# Shaping a minibinder against an HNH nuclease domain

The target is an HNH nuclease domain-containing protein from Bacillaceae.

Target sequence: MENQTKKCTKCNEVKPLDAFNKHSKNKDGYRSYCRECQNNYDHQYRKDNADRLAEYNATPKRRADQALHRAQSKRRQVESKLGITIADDLQSYHIAMIQSSDDECIYCRKELDPSTVTIDHVITFAQGGTNEYKNLLPCCGGCNASKGNRPIMEFLADKCDEYSTKQVIFRLAQRRGIEYDEMYELLNTPELTDE

Starting binder: MDIYRKFKKKANKLAKYFAEVLREDKLEIDEELVKELAELILEAYKQSLNKYKDRKINPDEVYDIILEIFSQEGLEKLIAKIKEKAEEREKKK

In silico complex, binder last:
């Protein structure tokens, strides 16, 4: 084989073998992608994952600020899409309290720490919820995604046991400084929740 | 008896976490001020416990009582108090 070339399976260009990194497990001893394509993939992977990597190593303040930024971005996106104004009182210390107050997901009781906890808007913006401390609880990413924009009492009935349901209602009541029974009735009386 | 130990442990944990968040505002929060923050949180837990003094409280309810003190108004007052103390310490230097 006088001209040692190989076709890159990514860019489809025929290149000299020395444009590929060695890989002893392949029949010809070289990787399928040329070095240029491999470098572009690695660069894009680091770019696509930069926010997650930074959050994993973040200080408490940085974690709180980044979560606050995400909440504010979500609020503004919904405000723009629906043409509404969503009440907002969030500061970094509100987020820090939520990130550190519970060792378990409020919904499924999976173990949490500040690097894995997510912030749930319990009453969704679609259901008239706000971007305020009183509407936020800590949960795991799986429950946050599974809940989505569902009404909170529907999600609780579908996915949560009695203990977790009571804990959600109790914490919402505490955030607002009201009694448990009052919070329970607010959540079960949609016409009374139009405030 | 375990209820007070849980309050103290949680108060110390929260005080350290909040100190880290607050230090980036260029306030000097030294270890003595962290202890003061922990004592303020612990006292708030004790005041909340008085609200339930006529109830039997089991260890499983301790967590709920810990969270009760952090209503929206309560948290704002706590943060304002610790910032005030940090500024007083800075003036003494």

Every structure and outcome here is a computed prediction, not an experimental measurement.

## The target surface from Y93 to D102

Round 1 makes the binder changes L14A, F70L and E76R. Carrying them, the binder probably binds far more weakly than the template, the best design so far and initially the starting sequence. In the template, L14 rests on target S100, F70 covers target M97, and E76 hydrogen-bonds to target Y93 and H94. Smaller side chains and a reversed charge could undermine these contacts, but the variant cannot be placed reliably.

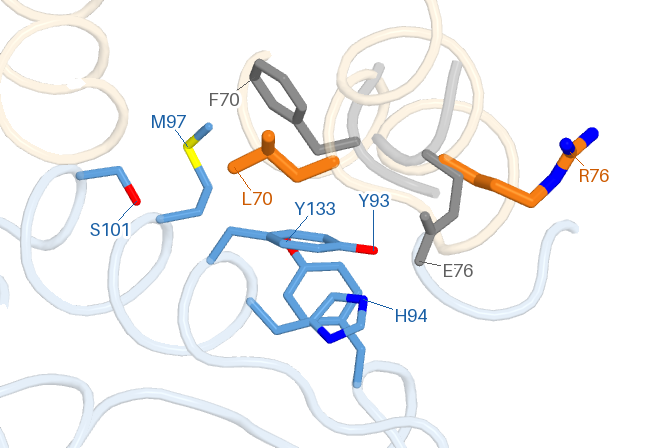
F70L and E76R near target Y93, H94, M97 and Y133, with old side chains gray, new ones orange and target residues blue. The close-ups each come from a single predicted structure, whose polar contacts are dashed; a bond that most other predictions lack is treated as absent in the text.

Round 2 combines F18W, D64E, L75Y and E76Y. Versus the template, this set is predicted to bind far worse. F18 lies against target A96 and M97, D64 forms a salt bridge with target R171, and L75 sits among target Y93, H94, M97 and Y133. Bulkier side chains may crowd this surface, though no dependable binding geometry emerges to confirm it.

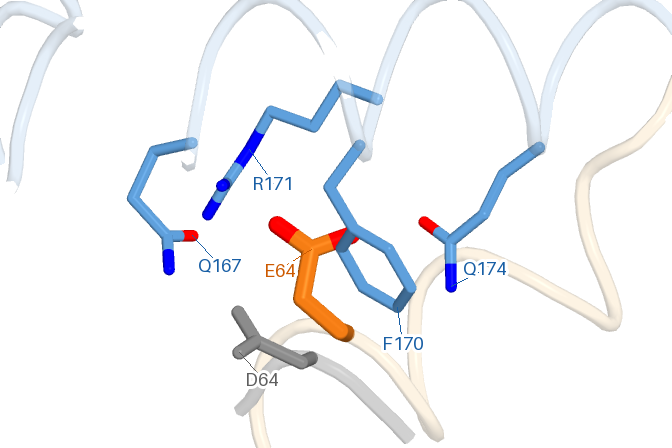
D64E, overlaid on the template's pose, near target Q167, F170, R171 and Q174.

Round 3 brings E20K, E68Q and E76V, which make the binder bind worse in the model. K20 keeps the contact with target P60, and Q68 gains hydrogen bonds to target S101 and D102. However, V76 gives up the bonds to target Y93 and H94, a loss that may outweigh the gains.

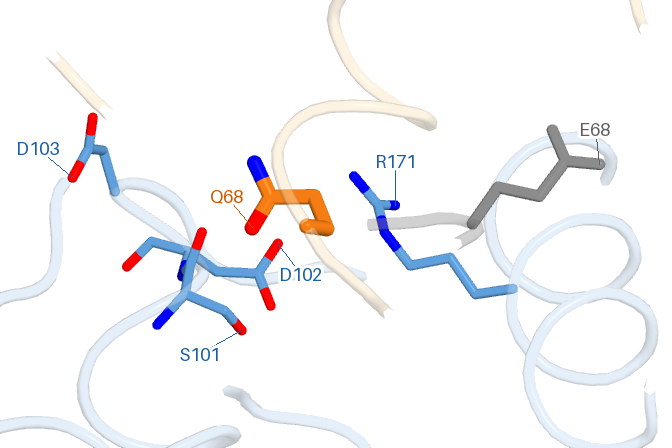
E68Q near target S101, D102 and R171, with the old binder overlaid on the new pose.

## Binder helices 1 and 4

Round 4 tries K10R, L14M, F18K and F70W. I'd call this a heavy loser for predicted binding. The template's K10 hydrogen-bonds to the backbone of target S101, while F18 and F70 both meet target M97. Placing lysine on that nonpolar patch is plausibly costly, but the variant's position is too uncertain to assign blame.

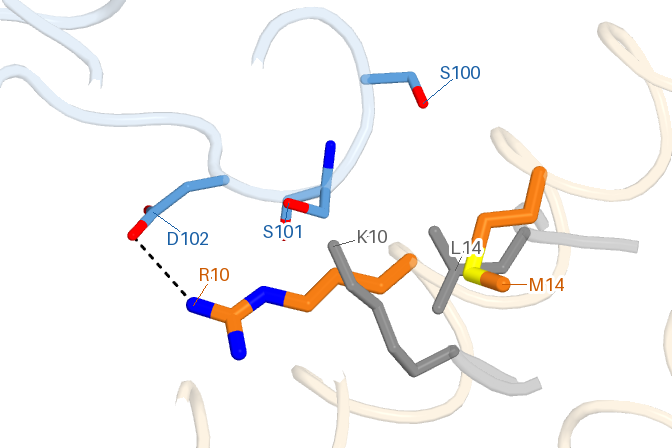
K10R and L14M beside target S100, S101 and D102.

Round 5 pairs Y17W with E24A, and the computed effect on binding is strongly negative. Y17 lies across target P60, A96, S100 and P114, whereas E24 only grazes target K61. That makes the larger ring the likelier cause, although the variant settles into no trustworthy arrangement.

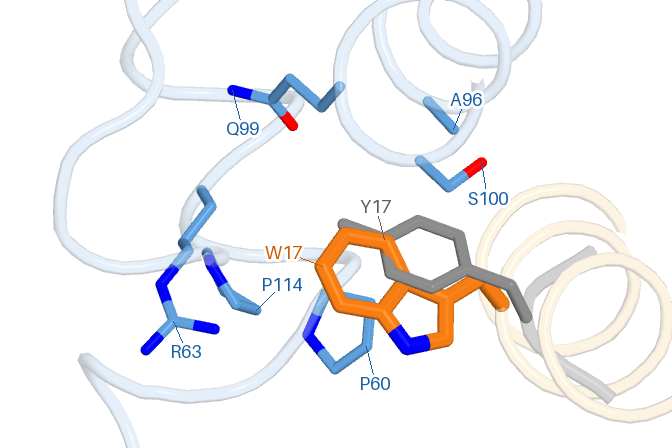
Y17W among target P60, A96, S100 and P114.

Round 6 tests L75P. With it, the modelled complex seems about as tightly bound, and the template stays. Proline retains only target Y93 from leucine's partners, but the binder shifts and its L14 reaches target A96 and M97, perhaps compensating.

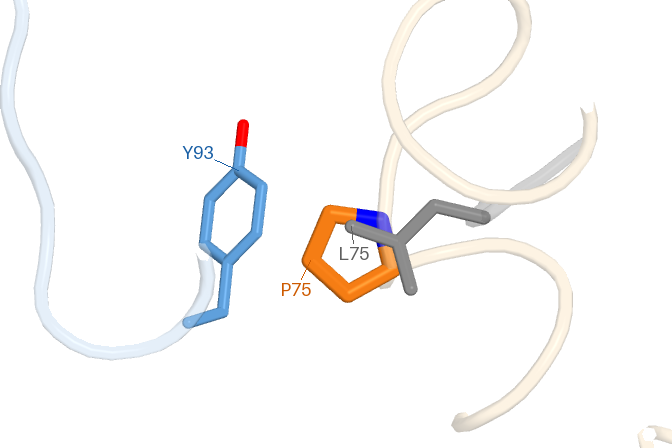
L75P beside target Y93, with the old binder overlaid on the new pose.

## Binder helix 3 and the patch around target K61

Round 7 introduces I66F. Carrying it, the binder is probably stronger, and it becomes the template. Neither side chain touches the target consistently. A salt bridge appears between binder K10 and target D103, but the local contacts do not explain the gain.

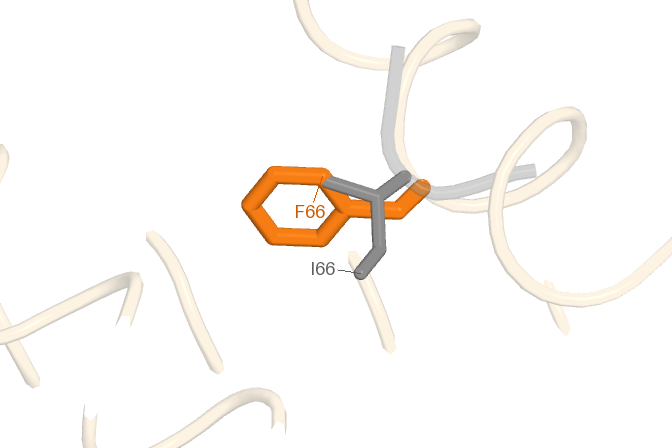
I66F, with no target residue near enough to draw.

Round 8 makes V21E, D64Q and L67Q. Versus the template, these are expected to bind worse. V21 touches target P60, S92 and A96, while E21 meets target K61 instead. Q64 stays on target F170, and position 67 moves from target R171 to Q174 and R175 as the binder shifts. A charge may suit valine's largely nonpolar site poorly.

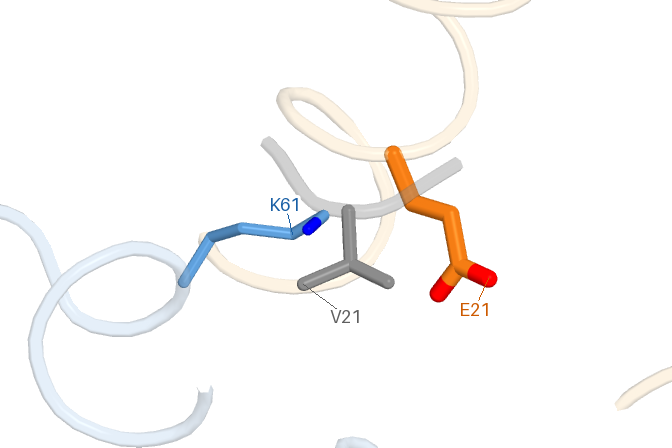
V21E beside target K61, with the old binder overlaid on the new pose.

Round 9 brings V21Y and R55F, which improve predicted binding and enter the template. The binder repositions, and Y21 keeps valine's partners while adding target K61, A64 and Y93. It also hydrogen-bonds to target S92 and the backbone of Y93. Position 55 has no lasting contact before or after, so tyrosine's broad ring and polar tip are the likelier explanation, though neither change is tested alone.

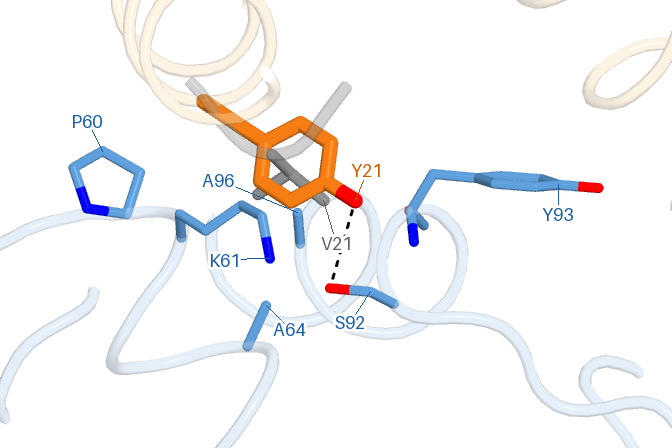
V21Y among target P60, K61, A64, S92, Y93 and A96.

## The end of binder helix 1 and the loop after helix 3

Round 10 tries E24Y, Y52F, I69R and Q72M. I'd call this a large loss for modelled binding. Y24 lacks glutamate's hydrogen bonds to target T59 and K61, and M72 loses glutamine's bond to target D89 and its backbone pairing with target R175. In the shifted complex, F52 still meets target Q174 and R69 finds no stable partner. Losing so much polar anchoring plausibly explains the drop.

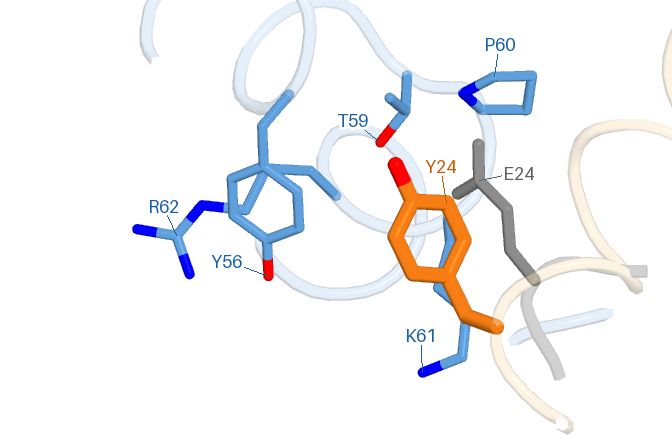
E24Y near target T59, P60 and K61.

Round 11 combines Y17A, I57A, L67N and L75V, with a negative predicted effect on binding. A17 surrenders most of the ring's packing and its hydrogen bond to target R63. A57 leaves target F170, and V75 no longer reaches target H94 or M97. N67 gains a hydrogen bond to target D102, apparently too little to offset the lost surface.

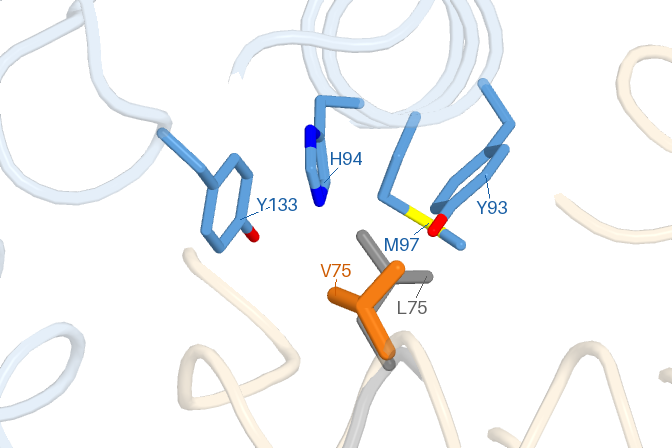
L75V near target Y93, H94, M97 and Y133.

Round 12 pairs D25Y with L67R. With them, the computed complex seems far more loosely bound. Y25 trades a salt bridge with target K61 for a hydrogen bond to target S92. Where L67 only brushes target Q174, R67 pairs with target D102 but approaches the positive target R171. Binder K10 and K13 also lose their bridges to target D103, suggesting an unfavorable overall exchange of charge interactions.

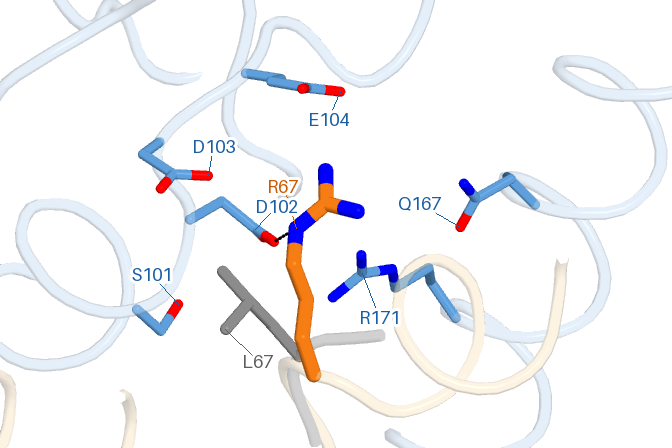
L67R near target D102, D103 and R171.

## The rim of the interface

Round 13 tests I65F. Carrying it, the binder is expected to be stronger, and the change is kept. Isoleucine scarcely reaches target R171, whereas phenylalanine lies against target Y163 and Q167. The ring probably helps by covering surface beyond the shorter side chain's reach.

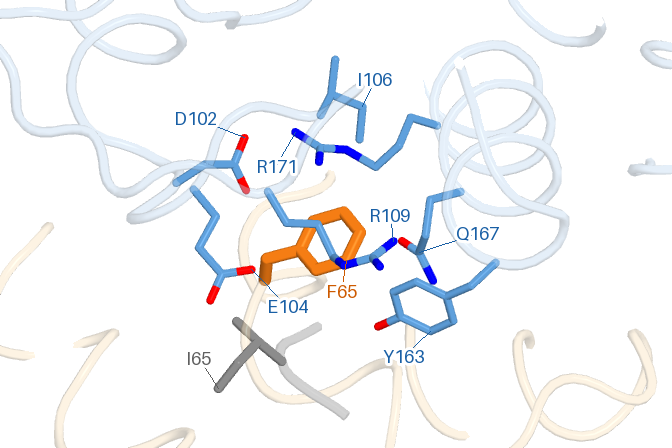
I65F near target Y163, Q167 and R171.

Round 14 makes E24Q, D25E and I79Y. Versus the template, they are predicted to bind better, and all are carried forward. Q24 hydrogen-bonds to the backbone of target K61, and Y79 rests on target Y93 as isoleucine does. E25 turns a simple contact with target K61 into a salt bridge, despite nearing the negative target D65. A firmer hold on that lysine may contribute.

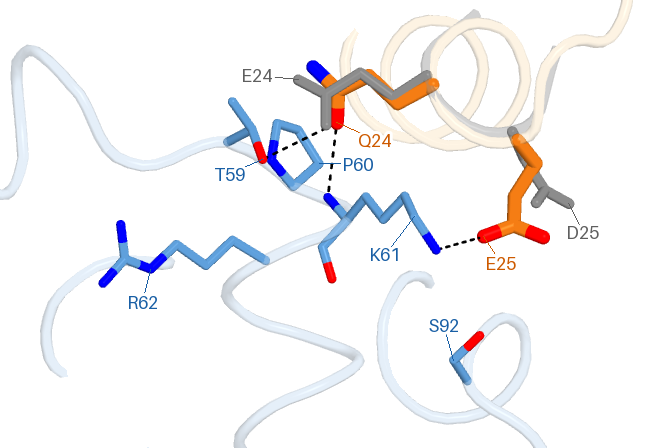
E24Q and D25E near target T59, K61 and S92.

## The binder loop facing target S101 to D103

Round 15 brings L37M, Y52N, E68P and H76's substitution, E76H, which improve computed binding and form the next template. H76 replaces a repulsive approach to target D89 with a hydrogen bond to target Y93. P68 abandons salt bridges with target R171 and R175 to sit on target S101, while binder L67 gains contact with target D102. N52 keeps target F170 but loses Y180, and position 37 stays off the interface. Relieved repulsion and a stiffer loop could both help.

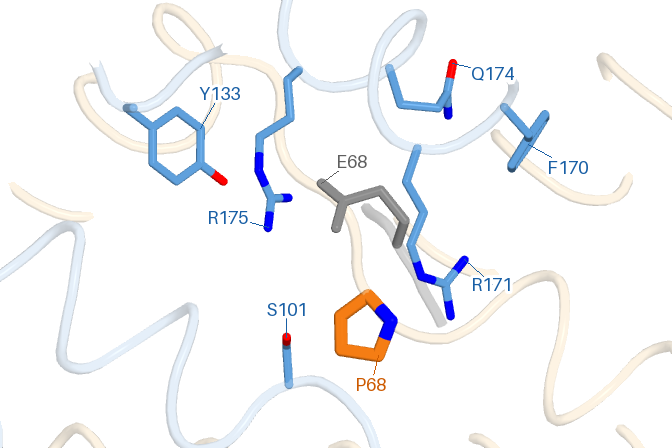
E68P near target S101, R171, Q174 and R175.

Round 16 tries L42F and L67A. I'd call the pair a loser for predicted binding, so the template stands. Position 42 remains away from the target. L67 lies against target D102 and D103, while alanine only skims the area, and binder Y63 loses its hydrogen bond to target D103. Lost loop packing is a plausible cause, though F42 might also disturb the binder's fold.

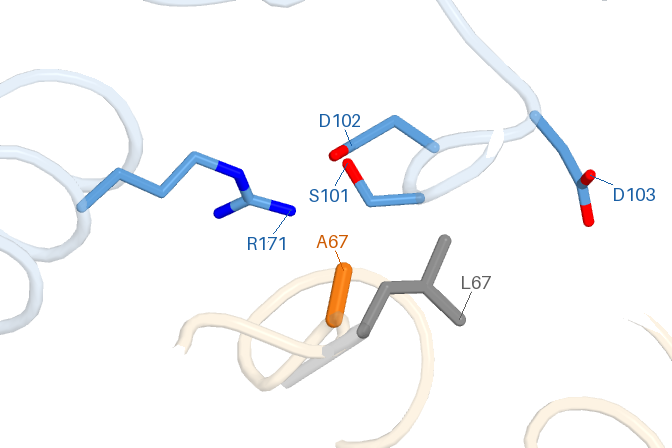
L67A near target S101, D102, D103 and R171.

## What this target wants

The best design comes from round 15 and is predicted to bind far better than the start. It carries V21Y, E24Q, D25E, L37M, Y52N, R55F, I65F, I66F, E68P, E76H and I79Y.

Final binder: MDIYRKFKKKANKLAKYFAEYLRQEKLEIDEELVKEMAELILEAYKQSLNKNKDFKINPDEVYDFFLPIFSQEGLHKLYAKIKEKAEEREKKK

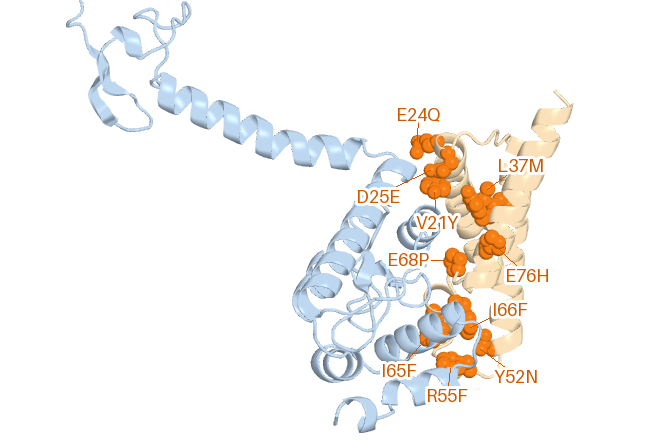
The final complex, with the target pale blue, the binder pale orange and changed side chains as orange spheres.

The predictions favor broad aromatic and nonpolar coverage. Binder Y17 and Y21 combine packing around target P60 with hydrogen bonds. Binder L14, F18, F70 and L75 surround target M97, although position 75 tolerates proline in the starting design. Binder F65 and F66 extend coverage to the target helix bearing Y163 and F170, and they are the only gains isolated as single changes.

Around this core, the predictions favor matched polar groups: binder K10 with target D103, Q24 and E25 with target K61, Q72 with target D89, and H76 with target Y93. They also favor keeping leucine at binder position 67, since every set replacing it fares worse.

The cautions come from combined changes and are less certain. In the binder, the predictions disfavor charges at 18 or 21, replacing Y17, stripping polar contacts from 24 and 72, and bringing a positive side chain close to target R171.